# Fitting a minibinder to a Trifolium cytochrome P450

The starting design was a minibinder of 66 residues, modelled with two of its strands lying along strands of the target, a cytochrome P450 from Trifolium, or possibly one domain of it.

Target sequence: MKILSWNIRGLGGLEKRKAVSRLVGDKHPFILCLQETKMQVCDASLCSAIWGCSSYDFSYLSSVGASGGLLTIWDSSEVEVWASTSREHVLWCHGRFIKSGEHFYLANVYAPCDLCAK

Starting design: DKEIDEIIAELEEMIAESPDKLTEELAEKIIKKIYKILEKFPGFVIYLTKSGRVKIGYSDIKELEV

The predicted pose of the binder on its target:
């Protein structure tokens, strides 16, 4: 079972979307976490372009202007997500892997320097 | 990394003491503990299990086998 994490540094361009799609096709992850998407909205069209024909679901946290943004996509046939919640810099998923039954929490984090000042 | 290993061990101990209370509040405390070490890698993931396993991915591209 694989979780992939990538600080993509922008997901609005076709070349980055193709690069992510190739990585998904090569690695076949159960969960993909992207940071710094710089996208205010992530929709099914974007996720289908990245994930392909396999079943999926997703959750995202909007960027603030051109800063931040998080996207988590998972294989909905292998992973059951019960809740996804977000805070300023963190996108949480809580669920289980269907085959093993293991309960997990997964944080997808983009932590800019101003967070550490607190 | 030695500092990250110490943080992971501390997290495992916290989870073992309160496995049914892995909440968003505990997650916030976890993030604050590792933020100082991982500020050079502003994007990362934390994987936690109810059984007490912890894994952190903090490189530009990271594969976690779970």
């Amino acid at each position: 079972m694989k979780i992939l994490s990538w600080n993509i540094r922008g997901l609005g361009g076709l070349e980055k979307r193709k690069a992510v799609s190739r990585l998904v096709g090569d690695k076949h992850p159960f969960i993909l976490c992207l940071q710094e998407t710089k996208m205010q909205v992530c929709d099914a069209s974007l996720c289908s372009a990245i994930w392909g024909c396999s079943s999926y679901d997703f959750s995202y946290l909007s960027s603030v202007g051109a800063s931040g943004g998080l996207l988590t996509i998972w294989d909905s046939s292998e992973v059951e997500v019960w809740a996804s919640t977000s805070r300023e810099h963190v996108l949480w998923c809580h669920g289980r892997f269907i085959k093993s039954g293991e309960h997990f929490y997964l944080a997808n984090v983009y932590a800019p320097c101003d967070l550490c000042a607190k | 990394d030695k500092e990250i290993d110490e943080i992971i061990a501390e997290l495992e101990e916290m989870i073992a003491e309160s496995p049914d209370k892995l909440t968003e509040e505990l997650a916030e405390k976890i993030i604050k503990k590792i933020y100082k070490i991982l500020e050079k890698f502003p994007g990362f993931v934390i994987y936690l299990t109810k059984s007490g396993r912890v894994k952190i991915g903090y490189s530009d591209i990271k594969e976690l086998e779970v």

The binder's first strand paired its backbone with target Tyr105, Ala107 and Val109, while its third strand paired with target Met1, Ile3 and Ser5. Its second helix leaned against target Arg87, Val90 and Trp92.

However plausible they seem, these structures and binding effects were computed, not measured. Each mutant was built on and compared with the working design, the best one up to that point.

## 1. Glu63 to Arg

Binder Glu63, on the third strand, became Arg. The glutamate had rested against target Lys2 and Leu4 and formed salt bridges with target Lys2 and Lys27.

The reversal was predicted to be tolerated, and the starting design stayed. Arginine kept the packing but placed a positive charge near target Lys2. Perhaps the salt bridges were worth little, as often happens where water competes for them.

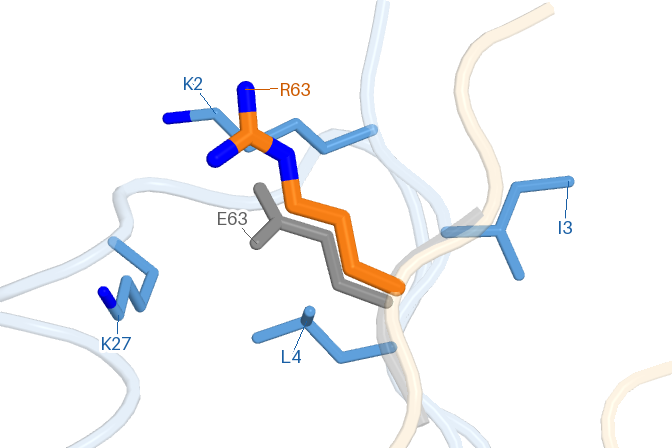
Binder Glu63 (gray) to Arg (orange), with target Lys2, Ile3, Leu4 and Lys27 in blue. Throughout, dashed lines are the polar contacts of just the one model drawn; the description keeps to bonds found in a majority of the models.

## 2. Gly43 to Ala

On the first strand, binder Gly43 became Ala. The glycine had only grazed target Asn7, Gln35, Val109 and Tyr110.

Predicted affinity increased, and this became the working design. Alanine packed against target Asn7 and Gln35, and the second helix gained contacts with target Val90, Trp92 and Val109. The methyl group probably filled a small gap, and it may also have steadied the strand.

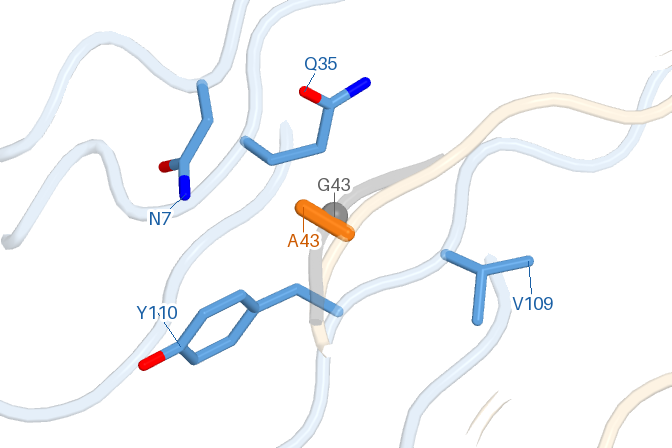
Binder Gly43 to Ala, with target Asn7, Gln35, Val109 and Tyr110.

## 3. Ile61 to Leu

Binder Ile61, which lay against target Trp6 from the third strand, changed to Leu.

The mutation was predicted to be harmless, but it was not kept. Leucine met the same tryptophan, suggesting that the broad ring accepted either shape of hydrocarbon.

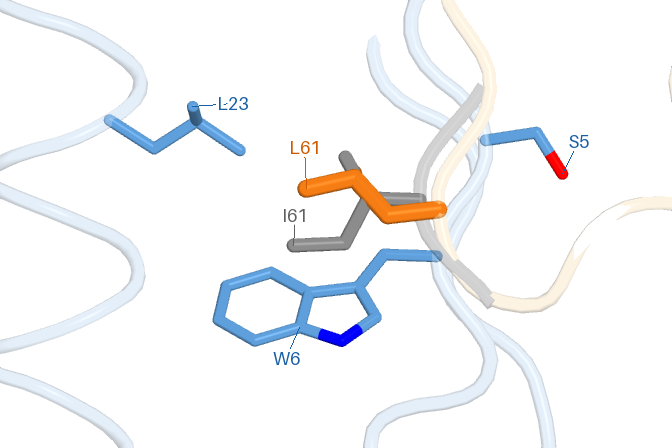
Binder Ile61 to Leu, with target Ser5, Trp6 and Leu23.

## 4. Phe44 to Met

Back on the first strand, binder Phe44 became Met. It had touched target Val109 through both packing and a backbone hydrogen bond.

Predicted affinity hardly moved, so Phe44 remained. Methionine preserved both interactions, while some helix contacts rearranged. Apparently this position did not need an aromatic ring.

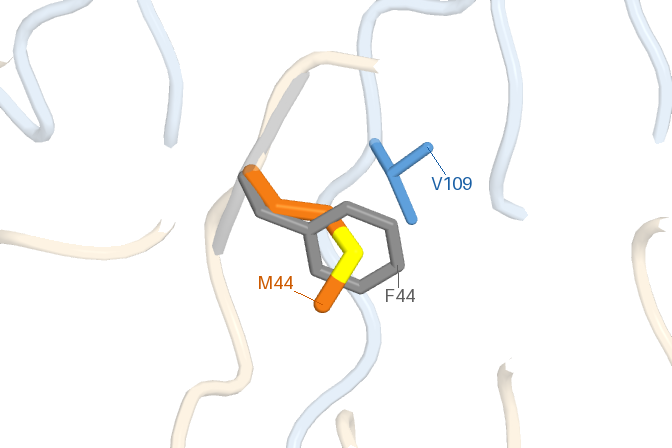
Binder Phe44 to Met, beside target Val109.

## 5. Glu28 to Asn, Phe44 to Tyr, Leu64 to Gly

Here binder Glu28 became Asn, Phe44 became Tyr and Leu64 became Gly. From the second helix, Glu28 had formed a salt bridge with target Arg87. Phe44 had lain on target Val109, and Leu64 had paired its backbone with target Ile3.

The combination was predicted to be severely damaging and was dropped. The binder could not be placed reliably, so its new contacts were unknown. A flexible glycine may have loosened the third strand, or the lost charge may have mattered, but no single mutation could be blamed.

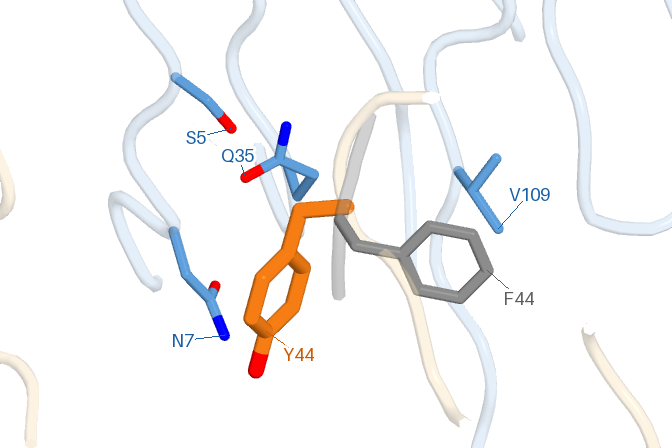
Binder Phe44 to Tyr, with target Ser5, Asn7, Gln35 and Val109.

## 6. Ala43 to Thr, Phe44 to Tyr, Ile61 to Phe

This mutant changed binder Ala43 to Thr, Phe44 to Tyr and Ile61 to Phe. On the target, the alanine had touched Asn7 and Gln35, the phenylalanine Val109, and the isoleucine Trp6.

The predicted effect was neutral, and the working design stood. Those contacts all survived, with Thr43 also reaching target Tyr110 and Phe61 reaching target Leu23. Contacts around the second helix came and went, so gains and losses may have cancelled.

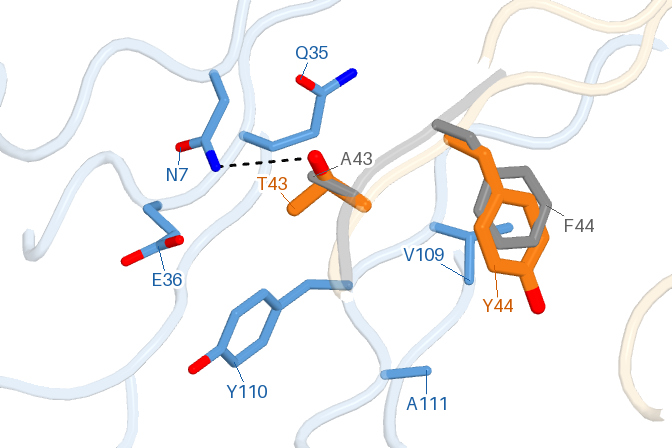
Binder Ala43 to Thr and Phe44 to Tyr, with target Asn7, Gln35, Val109 and Tyr110.

## 7. Lys62 to Arg

Binder Lys62, whose backbone bonded to target Ser5 from the third strand, became Arg.

The exchange was predicted to be tolerated and was not carried forward. The hydrogen bond persisted, presumably because it did not involve the side chain. Elsewhere, binder Ser51 lost its hydrogen bond to target Glu102 at no evident cost.

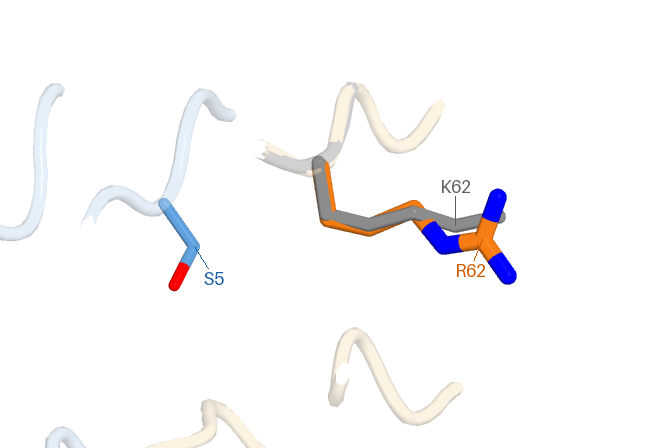
Binder Lys62 to Arg, beside target Ser5.

## 8. Ala43 to Gln

Next, binder Ala43, tucked against target Asn7 and Gln35, became Gln.

This mutant was predicted to bind more weakly, and alanine stayed. Yet glutamine kept the packing, reached target Tyr110 and added a hydrogen bond to target Asn7. The contacts alone did not explain the loss. Possibly, confining a long polar side chain and stripping away its water cost more than the bond repaid.

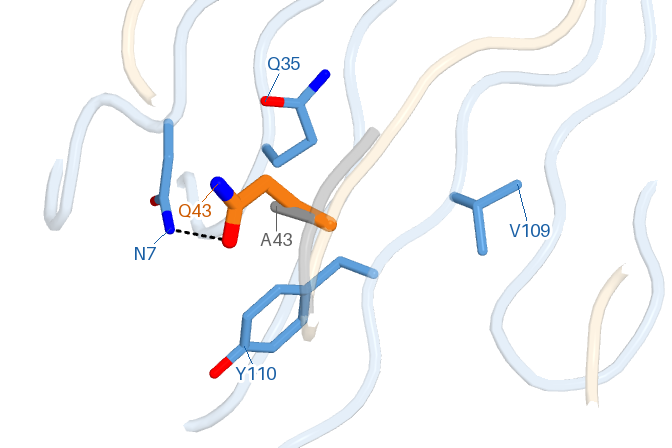
Binder Ala43 to Gln, with target Asn7, Gln35, Val109 and Tyr110.

## 9. Tyr47 to Leu

Binder Tyr47 became Leu. From the first strand, its ring had covered a hydrophobic patch formed by target Ile3, Phe97, Phe104 and Leu106.

Predicted affinity was about the same, so tyrosine was retained. Leucine touched the same patch. Nearby, target Glu102 lost a salt bridge with binder Arg53 but gained hydrogen bonds from the backbone of binder Lys50 and Ser51. In this setting, a smaller hydrophobic residue seemed sufficient.

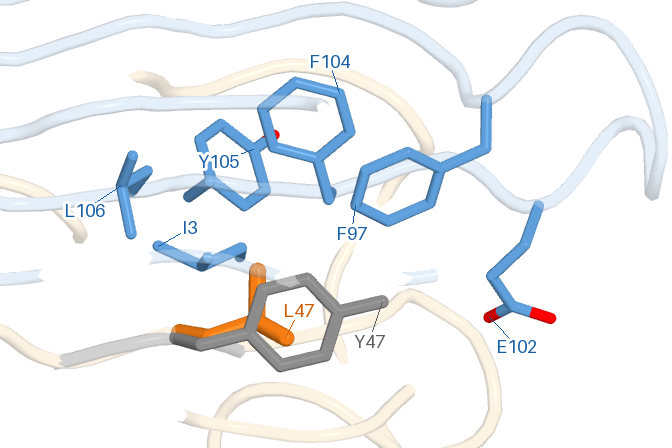
Binder Tyr47 to Leu, with target Ile3, Phe97, Glu102, Phe104 and Leu106.

## 10. Leu48 to Gly

One step along the strand, binder Leu48 became Gly. The leucine had nestled against target Trp92 and Tyr105, with a backbone hydrogen bond to the latter.

The predicted effect was negative, and the mutation was discarded. Glycine held the hydrogen bond but lost the packing on both rings, and contacts around the second helix shifted. Backbone pairing alone apparently could not make up for the missing side chain.

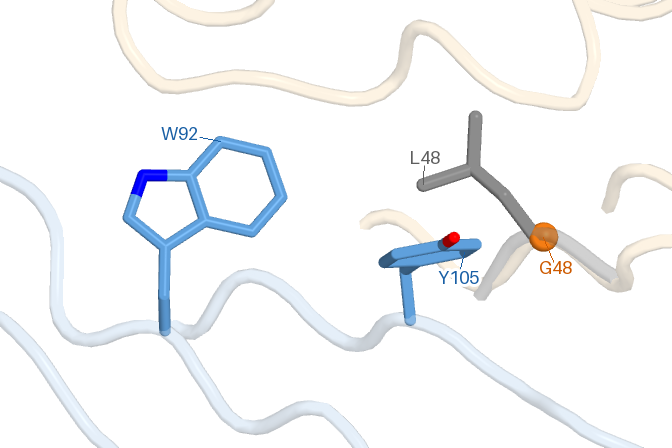
Binder Leu48 to Gly, with target Trp92 and Tyr105.

## 11. Val45 to Trp

Binder Val45, a first-strand residue seated against target Ser5 and Cys33, became Trp.

Predicted affinity decreased sharply, and valine stayed. Tryptophan still touched target Ser5, but it left Cys33 and met target Ile3 and Leu106 instead. The likely reading was that its double ring could not fit the space that had held a compact valine.

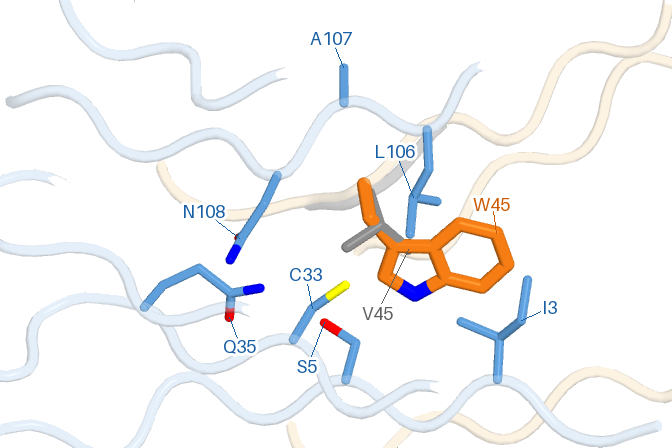
Binder Val45 to Trp, with target Ile3, Ser5, Cys33 and Leu106.

## 12. Leu48 to Ile

Binder Leu48, the neighbour of target Trp92 and Tyr105, now became Ile.

The mutation was predicted to be advantageous and entered the working design. Isoleucine kept the backbone bond to target Tyr105 but, in this model, no longer packed closely on either ring, so the contacts did not account for the gain. One possibility was backbone preference: isoleucine branches close to the backbone and favors strands, whereas glycine tends to destabilize them.

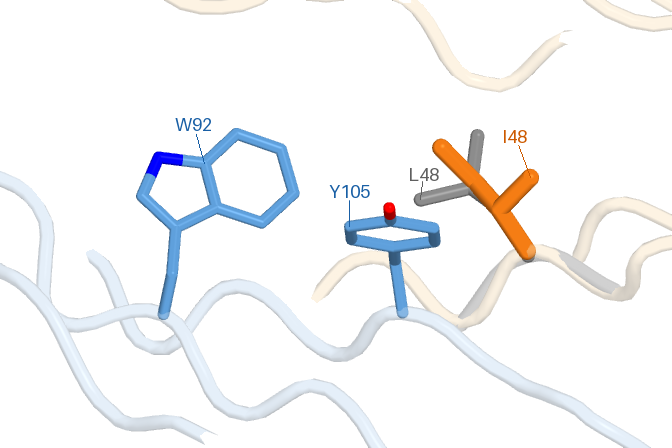
Binder Leu48 to Ile, with target Trp92 and Tyr105.

## 13. Ile46 to Val

Binder Ile46, which paired with the backbone of target Ala107 from the first strand, was shortened to Val.

This was predicted to be harmless, and the working design did not change. The pairing held, although binder Ile34 lost touch with target Val90. Isoleucine and valine both suit strands, which probably made them interchangeable here.

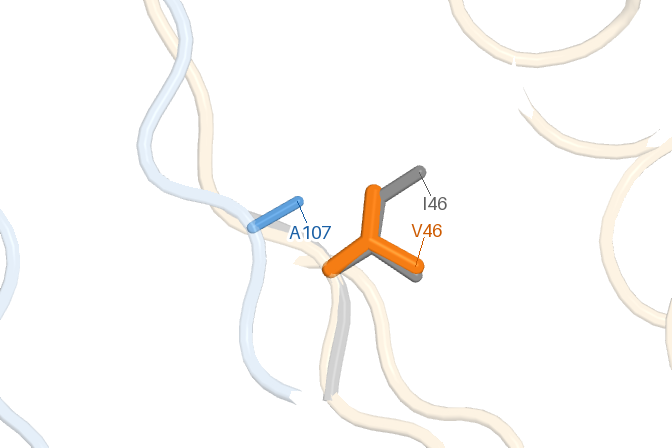
Binder Ile46 to Val, beside target Ala107.

## 14. Phe44 to Leu, Thr49 to Lys, Ile61 to Leu

Binder Phe44 became Leu, Thr49 became Lys and Ile61 became Leu. Phe44 had contacted target Val109, and Ile61 target Trp6. Thr49, at the end of the first strand, had touched target Glu102 and formed a hydrogen bond with it.

The mutant was predicted to bind more tightly, and all three mutations were carried forward. Both leucines kept their predecessors' contacts. Lys49 formed a salt bridge with target Glu102, which lost its hydrogen bond to binder Ser51, and helix contacts rearranged. The charge pair was a tempting explanation, particularly as Leu61 alone had changed little, but neither Lys49 nor Leu44 was tested separately.

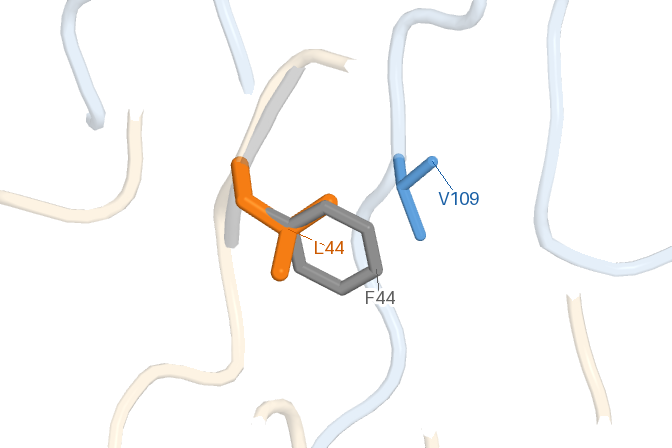
Binder Phe44 to Leu, beside target Val109.

## 15. Leu44 to Ile, Ile48 to Met, Leu61 to Met

This mutant took binder Leu44 to Ile, Ile48 to Met and Leu61 to Met. In the working design, these had packed against target Val109, Trp92 and Trp6, respectively.

Together they were predicted to be harmful, and none was kept. Each retained its partner, and Met48 also packed against target Tyr105, so the contacts offered no clear cause. Holding flexible methionines in place may have carried a cost, though the mutations' effects could not be separated.

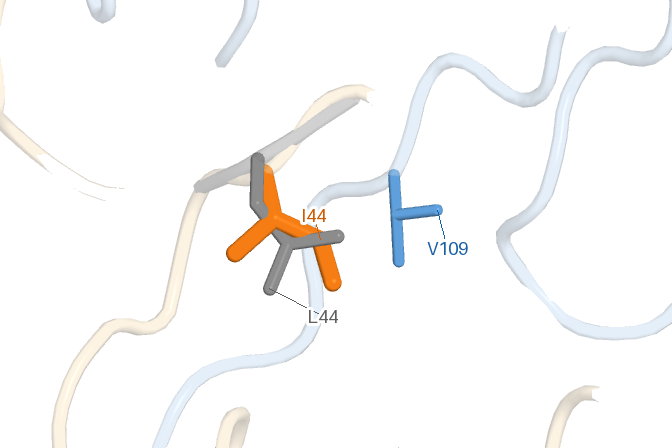
Binder Leu44 to Ile, beside target Val109.

## 16. Tyr47 to Leu

Binder Tyr47 again became Leu, now flanked by the mutations adopted since mutant 9. The tyrosine had still been covering target Ile3, Phe97, Phe104 and Leu106.

This time predicted affinity decreased, and tyrosine remained. Leucine reached the same residues, and the backbone of binder Ser51 gained a hydrogen bond to target Glu102, leaving the decline unexplained by contacts. The altered neighbours may have made the larger ring more valuable, a reminder that tolerance can depend on the surrounding sequence.

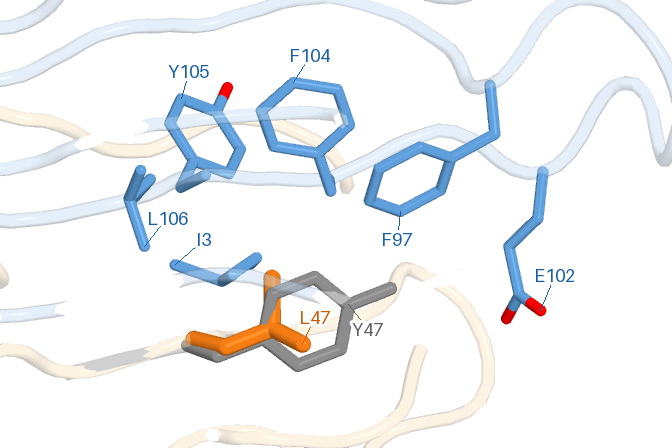
Binder Tyr47 to Leu, with target Ile3, Phe97, Glu102, Phe104 and Leu106.

## 17. Lys50 to Ser

In the loop after the first strand, binder Lys50 became Ser. It had rested against target His103 and bonded to its backbone.

The predicted effect was negligible, and lysine stayed. Serine made both interactions, so the length and charge of lysine appeared dispensable.

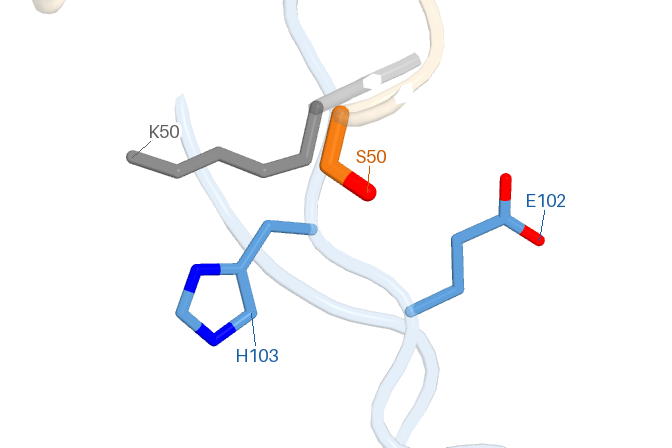
Binder Lys50 to Ser, with target Glu102 and His103.

## The final design and what the target favored

The best design overall was mutant 14, which had a confidently modelled interface and was predicted to bind far more tightly than the start. It carried Gly43 to Ala, Phe44 to Leu, Leu48 to Ile, Thr49 to Lys and Ile61 to Leu.

Final design: DKEIDEIIAELEEMIAESPDKLTEELAEKIIKKIYKILEKFPALVIYIKKSGRVKIGYSDLKELEV

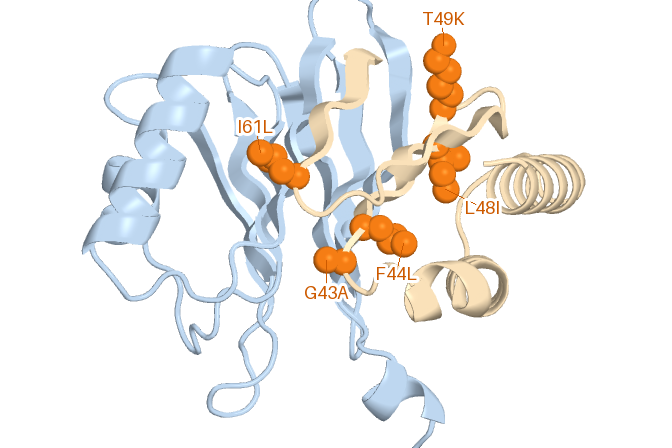
The final complex, with the target in pale blue, the binder in pale orange and side chains that differ from the start as orange spheres.

So what did this target want? The predictions favored a binder that continued its strands, with binder positions 44, 46 and 48 pairing along target Val109, Ala107 and Tyr105, and positions 62, 64 and 66 along target Ser5, Ile3 and Met1. The second helix added hydrophobic cover over target Val90 and Trp92.

Along the binder's first strand, they favored a small alanine at 43, a compact valine at 45, tyrosine at 47 over the hydrophobic patch, and isoleucine at 48. Lysine at 49, facing target Glu102, was favored in company with leucines at 44 and 61. Those two positions accepted several hydrophobic side chains against target Val109 and Trp6, while the charges at binder 50 and 63 seemed to matter little.

The predictions argued against a long polar residue at binder 43, a bulky ring at 45, glycine at 48, and leucine at 47 in the final setting. With less certainty, because they came only in combinations, they also cautioned against glycine at 64 and methionines at 48 and 61.